# Mutating a minibinder against ribosomal protein bS6

The target is small ribosomal subunit protein bS6 from Cyanobacteriota.

Target sequence: MTHDPYYETMYILRPDIPEEEVESHLTKYRDMLVEAGAEVLDNQMRGKRRLAYPIAKHKEGIYVQLSHNGDGQHVAVLEKAMRLSEDVIRYLTVKQEGPLPAPRVMPGSEAAQQQQAEAAASAD

Starting binder sequence: PKIRVGMVGKDPYYYAIYYDYDKGKWVADFVFMGMVYRASAPEPTEEDFEPLFRDLAEILLEQKQ

The predicted pose of the binder on its target:
């Protein structure tokens, strides 16, 4: 009942792109998702940030967040456009799969959070 | 797959990157604040996903606040 397909796409534009072109990308990808039948929930420029590693000799990039719902086919359309763009230096789309399949021992319990952390972190 | 850990403020995030033989592609599971997310990469995992997952965790935390 609370299950909705939900996606977050973060993409990074080269830092020397004019602000007008940044706005053009925000509009283009939003419209592309709508035309593919998706719902756009958020379309936010996060600003220029330092990259952990240089990408195409850039040490910074302009981060944009795009939150959307759809049937999954809309992601392929979006990512193909981003992959072909000379201005998008990196992108990542995640699909929300739901809560962890683990018993809840909360409310507000650090033991529950430690249990999840130990299961995940100590798997080395 | 090996699970890696990072932090956004006081909140940990977890991710694992592995090859999904059924789909023939690399995938990443990302866990933050009790929610599971999945990403896929069309290429081998030479890319550094940690900064991207860290930034995503920040965005998700801001949305929760």
């Amino acid at each position: 009942m609370t299950h909705d397909p939900y996606y977050e796409t973060m993409y990074i534009l080269r830092p020397d792109i004019p602000e007008e072109e940044v706005e053009s990308h925000l509009t283009k990808y939003r419209d592309m998702l709508v035309e593919a039948g998706a719902e756009v929930l958020d379309n936010q420029m996060r600003g220029k940030r330092r990259l952990a590693y240089p990408i195409a000799k850039h040490k910074e990039g302009i981060y944009v967040q795009l939150s959307h719902n759809g049937d999954g086919q809309h992601v392929a359309v979006l990512e193909k456009a981003m992959r072909l763009s000379e201005d998008v230096i990196r992108y990542l789309t995640v699909k929300q799969e739901g809560p962890l399949p683990a018993p809840r021992v909360m409310p507000g319990s650090e033991a529950a959070q430690q249990q999840q952390a130990e299961a995940a972190a100590s798997a080395d | 797959p090996k699970i890696r850990v990072g932090m956004v403020g006081k909140d940990p995030y977890y991710y694992a990157i592995y090859y999904d033989y059924d789909k023939g592609k690399w995938v990443a599971d990302f866990v933050f604040m009790g929610m599971v997310y999945r990403a896929s990469a069309p290429e081998p995992t030479e890319e550094d996903f940690e900064p991207l997952f860290r930034d995503l965790a920040e965005i998700l935390l801001e949305q929760k606040q």

All structures and binding effects described here are computed predictions rather than measurements.

## Serine in place of Met35

Q: I need a binder at least as good as the starting one. Does serine in place of Met35 clear that bar?

A: No, its predicted binding falls short. Met35, on the binder's fourth strand, lies against the target's Gln96, Gly98 and Pro99. Serine hydrogen-bonds to Gln96 but gives up that packing, apparently a poor trade. The starting sequence remains the working design.

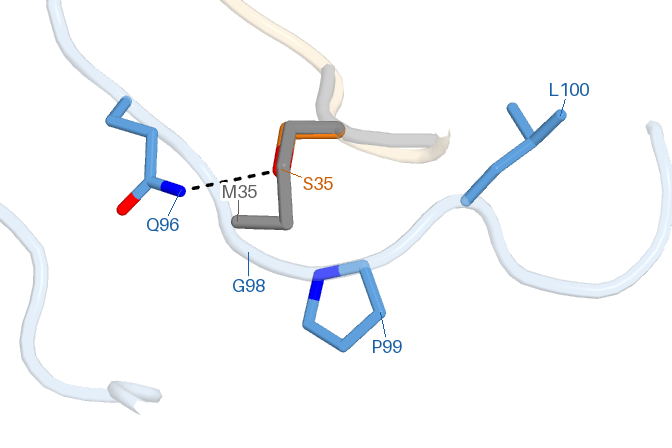
Serine (orange) in place of Met35 (gray), with target Gln96, Gly98, Pro99 and Leu100 in blue and the old binder laid onto the new pose. Throughout, dashed lines are the polar contacts of just the one model drawn; a bond that most other predictions lack is treated as absent in the text.

## Glutamine in place of Val36

Q: Would the variant with glutamine in place of Val36 outcompete the working design?

A: Plausibly not; they are predicted to be evenly matched. Both strand residues form backbone hydrogen bonds with target Glu97 and Gly98 and rest against Glu97 and Leu100. Backbone pairing needs no particular side chain, which may explain the tolerance. Binder Leu60 also gains a contact with target Glu8. Valine stays.

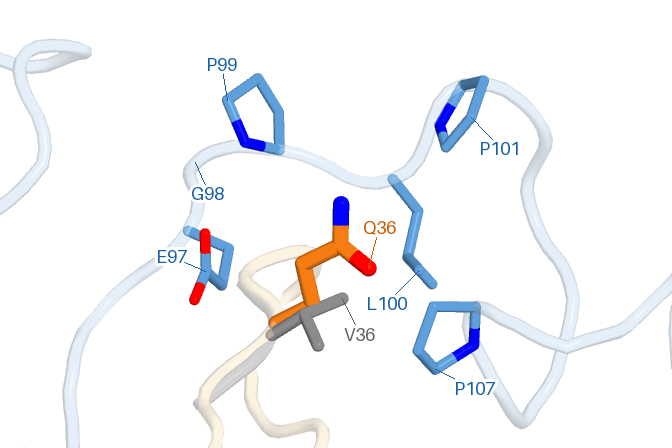
Glutamine in place of Val36, overlaid near target Glu97, Gly98 and Leu100.

## Alanine in place of Leu56

Q: If alanine in place of Leu56 were the only difference from the working design, would binding remain the same?

A: No, it is predicted to decrease sharply. Leu56 reaches from the binder's helix to target Val94, and with alanine the binder cannot be placed reliably. A lone methyl group probably leaves a hydrophobic gap, so leucine is kept.

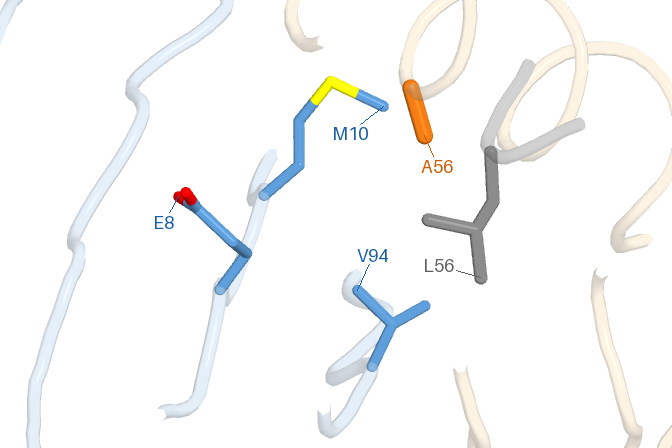
Alanine in place of Leu56, with target Glu8, Met10 and Val94.

## Arginine in place of Met35

Q: Should I prioritize arginine in place of Met35 when choosing which binders to make?

A: No, deprioritize it; predicted binding falls. Where methionine settles against target Gln96, Gly98 and Pro99, arginine only grazes those residues and Leu100. Length alone seems insufficient, perhaps because the charged tip prefers water to this uncharged patch.

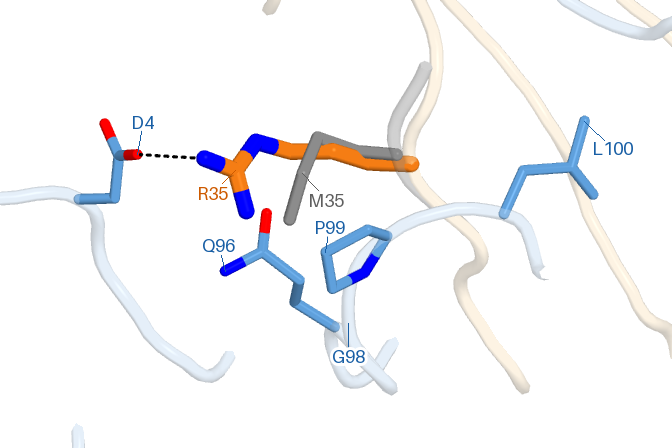
Arginine in place of Met35, with target Gln96, Gly98, Pro99 and Leu100.

## Glutamate in place of Arg38

Q: Does glutamate in place of Arg38 make the binder bind the target better?

A: No, modelled binding stays about the same. Either residue on the fourth strand pairs its backbone with target Lys95 and leans on Glu97. Glutamate brings a like charge close to Glu97 without evident cost, suggesting that the backbone matters more than charge here. Arginine stays.

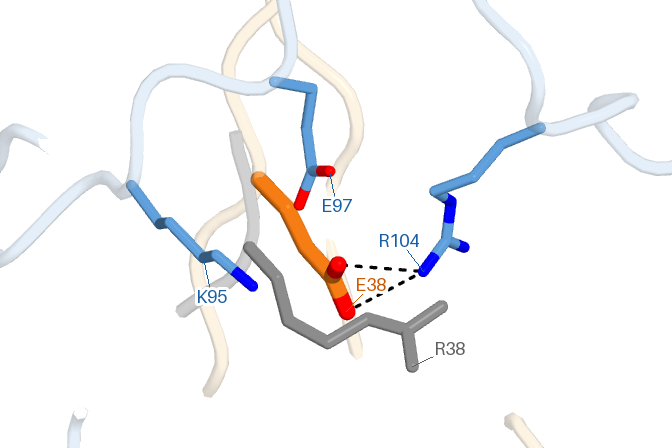
Glutamate in place of Arg38, with target Lys95, Glu97 and Arg104.

## Lysine in place of Met35

Q: Does lysine in place of Met35 make the binder–target association less stable?

A: Yes, the association is predicted to become less stable. Lysine retains methionine's contact with target Gln96 but loses Gly98 and Pro99. As with serine and arginine, poor coverage of those two residues is the likely cause, and methionine remains.

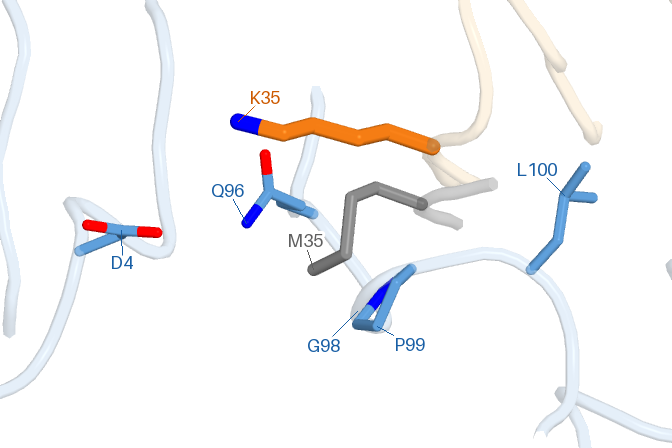
Lysine in place of Met35, with target Gln96, Gly98, Pro99 and Leu100.

## Leucine in place of Tyr37

Q: I need to at least match the working design. Does leucine in place of Tyr37 manage that?

A: No, it is predicted to fall far short. Tyr37, on the fourth strand, spreads across target Val94, Lys95 and Gln96 and hydrogen-bonds to Gln96. The leucine variant yields no dependable bound arrangement. Hydrophobicity alone probably cannot replace the broad ring and its hydroxyl.

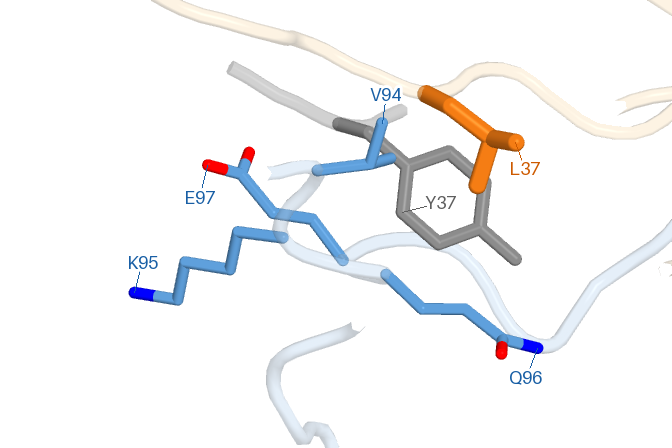
Leucine in place of Tyr37, with target Val94, Lys95, Gln96 and Glu97.

## Histidine in place of Tyr37

Q: Would the variant with histidine in place of Tyr37 outcompete the working design?

A: No, it would be expected to lose by a wide margin. Its position on the target is uncertain too. Histidine is aromatic and can hydrogen-bond but, like leucine, it is shorter than tyrosine and may not span target Val94 to Gln96. Tyrosine stays.

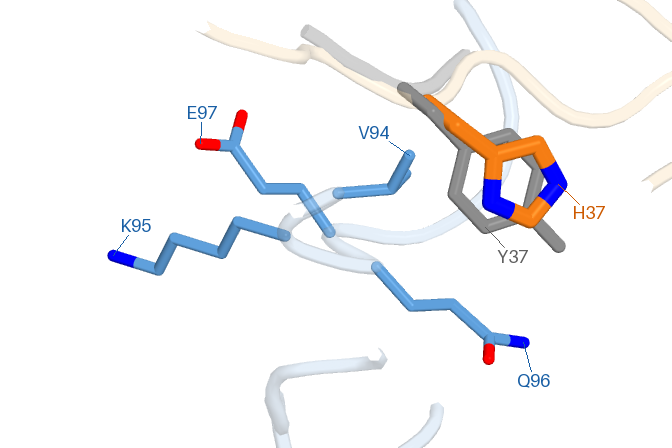
Histidine in place of Tyr37, with target Val94, Lys95, Gln96 and Glu97.

## Aspartate in place of Glu62

Q: If aspartate in place of Glu62 were the only mutation, would binding remain the same?

A: Yes, it is predicted to remain about the same. The shorter acid preserves the salt bridge from the binder's helix to target Arg46 and also nestles against that arginine. Binder Leu60 again meets target Glu8, without evident benefit. Glutamate is retained.

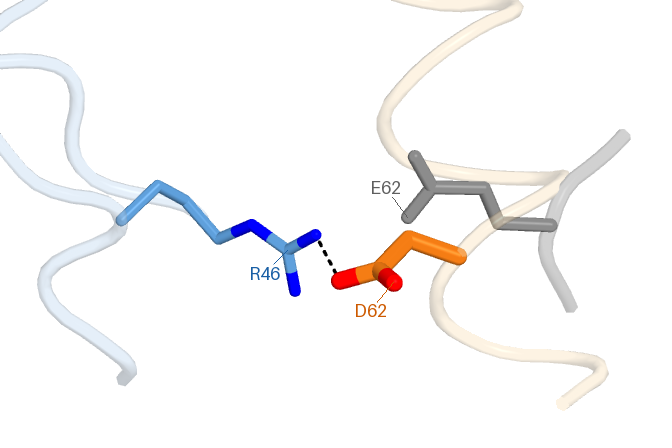
Aspartate in place of Glu62, with target Arg46.

## Leucine in place of Glu43

Q: Should I prioritize leucine in place of Glu43?

A: Yes, prioritize it; predicted binding rises. Neither residue in this binder loop touches the target consistently. Binder Leu60 picks up target Glu8, but that also happens in two variants that bring no gain, so the contacts do not explain the result. Leu43 enters the working design.

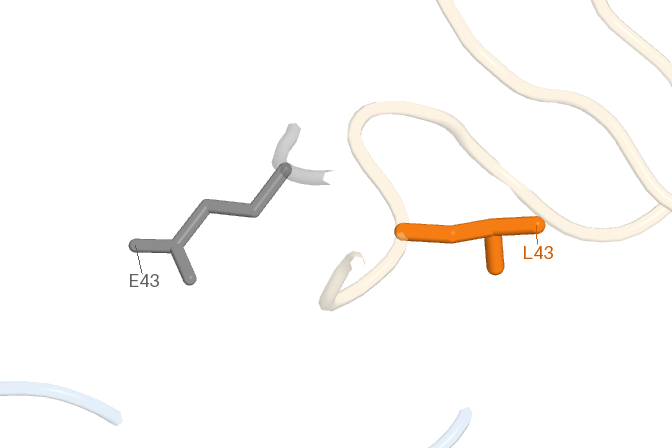
Leucine in place of Glu43, overlaid, with no target residue close enough to draw.

## Lysine in place of Met33

Q: Does lysine in place of Met33 make the binder bind better?

A: Yes, predicted binding goes up greatly. Neither residue at this loop position holds a lasting contact with the target, but the binder shifts its pose. Binder Lys25 gains a salt bridge with target Glu79, while binder Phe30 and Val31 meet target Val94 and Gln116, respectively.

In exchange, binder Tyr37, Pro51 and Phe53 lose their respective contacts with target Lys95, Ala52 and Leu92. The gain plausibly comes from the new seating, though how lysine promotes it is unclear. Lys33 joins Leu43 in the working design.

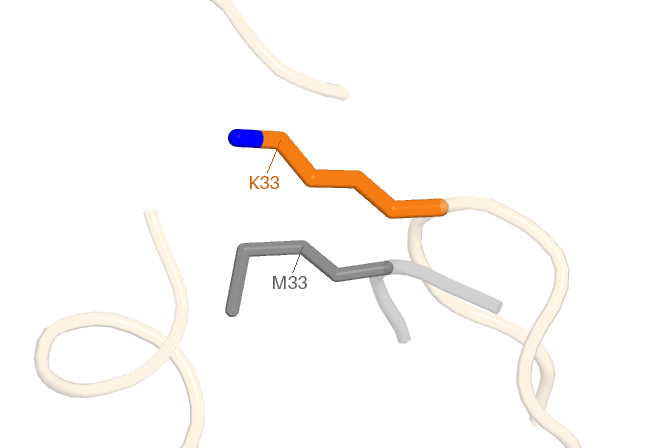
Lysine in place of Met33, overlaid, with no target residue close enough to draw.

## Isoleucine in place of Leu43

Q: Does isoleucine in place of Leu43 make the association less stable?

A: No, computed stability is about the same. In the shifted pose, binder Leu43 lies against target Arg90, and the similarly nonpolar isoleucine does too. Binder Asp48 gains a contact with target Tyr53, while binder Val31 loses target Gln116. Leucine stays.

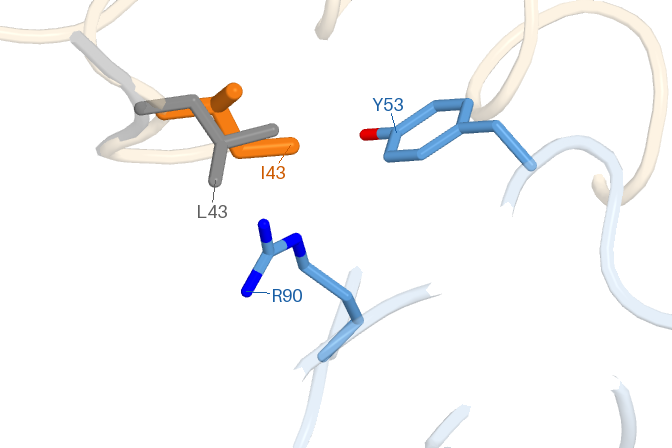
Isoleucine in place of Leu43, with target Tyr53 and Arg90.

## Methionine in place of Val36

Q: I need a binder at least as good as the working design. Does methionine in place of Val36 qualify?

A: Yes, it is predicted to match it. The backbone bonds to target Glu97 and Gly98 persist, while the side chain keeps Leu100 and trades Glu97 for Pro101. As with glutamine, strand pairing seems to be what counts. With nothing gained, valine remains.

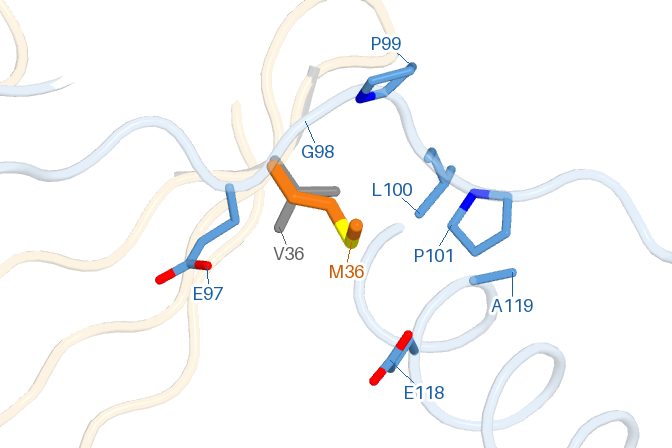
Methionine in place of Val36, with target Glu97, Gly98, Leu100 and Pro101.

## Glutamate in place of Leu43

Q: Would the variant with glutamate in place of Leu43 outcompete the working design?

A: No, it is predicted to lose heavily. Restoring the original residue exchanges packing against target Arg90 for a salt bridge with Arg83, and the pose moves. Binder Leu52 gains target Met10 and Leu92, and binder Asp55 also reaches Met10.

However, binder Lys25, Phe30 and Val31 lose the contacts that arrived with Lys33. The favorable seating therefore appears to depend on position 43 as well, and leucine is kept.

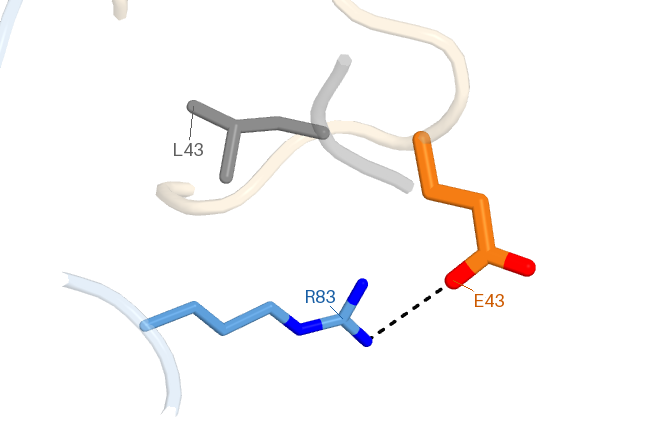
Glutamate in place of Leu43, overlaid near target Arg83.

## Valine in place of Leu43

Q: If valine in place of Leu43 were the only difference, would binding remain the same?

A: Yes, modelled binding is roughly unchanged. Although smaller, valine still reaches target Arg90. Leucine, isoleucine and valine may all suit the hydrocarbon stretch of that arginine's side chain. The working design keeps leucine.

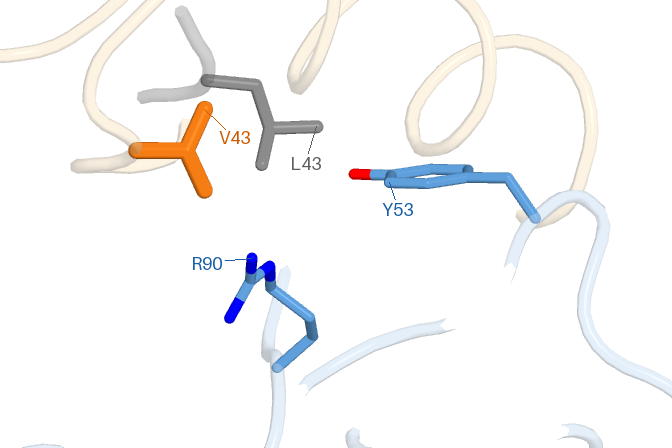
Valine in place of Leu43, with target Tyr53 and Arg90.

## Tyrosine in place of Met35

Q: Should I prioritize tyrosine in place of Met35?

A: There is no particular reason to; predicted binding is about the same. Tyrosine covers target Gln96, Gly98 and Pro99 as methionine does. Serine, arginine and lysine do not in the starting design, which supports the idea that this coverage matters. Methionine stays.

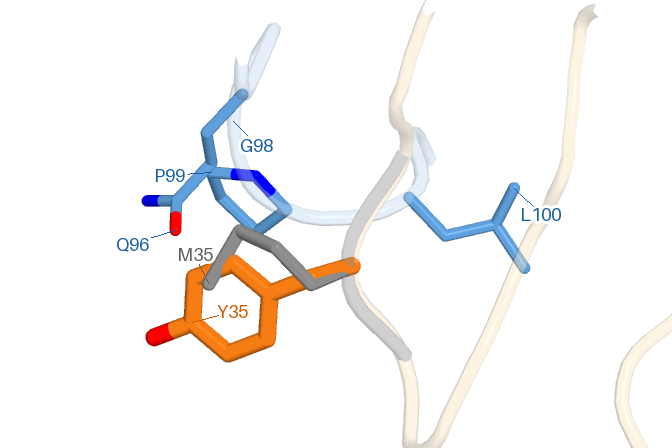
Tyrosine in place of Met35, with target Gln96, Gly98, Pro99 and Leu100.

## Isoleucine in place of Pro42

Q: Does isoleucine in place of Pro42 improve binding?

A: No, computed binding stays about level. Proline in this binder loop touches target Tyr91, whereas isoleucine touches Arg83, and binder Val31 loses target Gln116. The exchange appears to even out, and proline is retained.

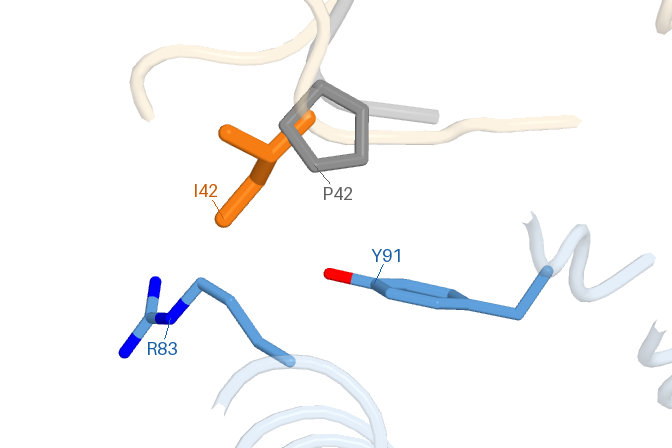
Isoleucine in place of Pro42, with target Arg83 and Tyr91.

## The final design and what the target wants

The best design carries leucine in place of Glu43 and lysine in place of Met33. It is predicted to bind far better than the start, with a confidently modelled interface.

Final sequence: PKIRVGMVGKDPYYYAIYYDYDKGKWVADFVFKGMVYRASAPLPTEEDFEPLFRDLAEILLEQKQ

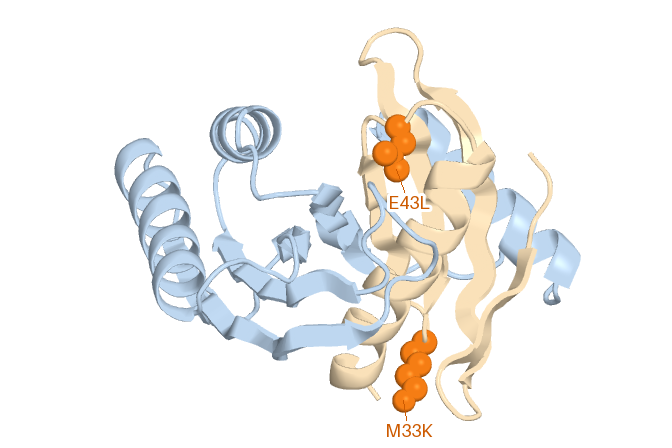
The final complex, with the target pale blue, the binder pale orange and the mutated side chains Lys33 and Leu43 as orange spheres.

The predictions favor a binder whose fourth strand and preceding loop form backbone hydrogen bonds along target Thr93 to Leu100, through binder positions 34, 36, 38 and 40. Positions 36 and 38 tolerate the mutations tried. Position 35 does best with a large, uncharged side chain such as methionine or tyrosine, and position 37 with tyrosine.

On the binder's helix, they favor hydrophobic bulk at Leu56, which in the final model meets target Met10, Ile12, Tyr63 and Leu92. Binder Ile59 and Leu60 extend that packing, though neither is mutated here. In the binder's loops, they favor Lys33 together with a branched nonpolar residue at 43, beside target Arg90.

The predictions argue against serine or a positive charge at binder position 35, leucine or histidine at 37, alanine at 56, and glutamate at 43, even when it forms a salt bridge.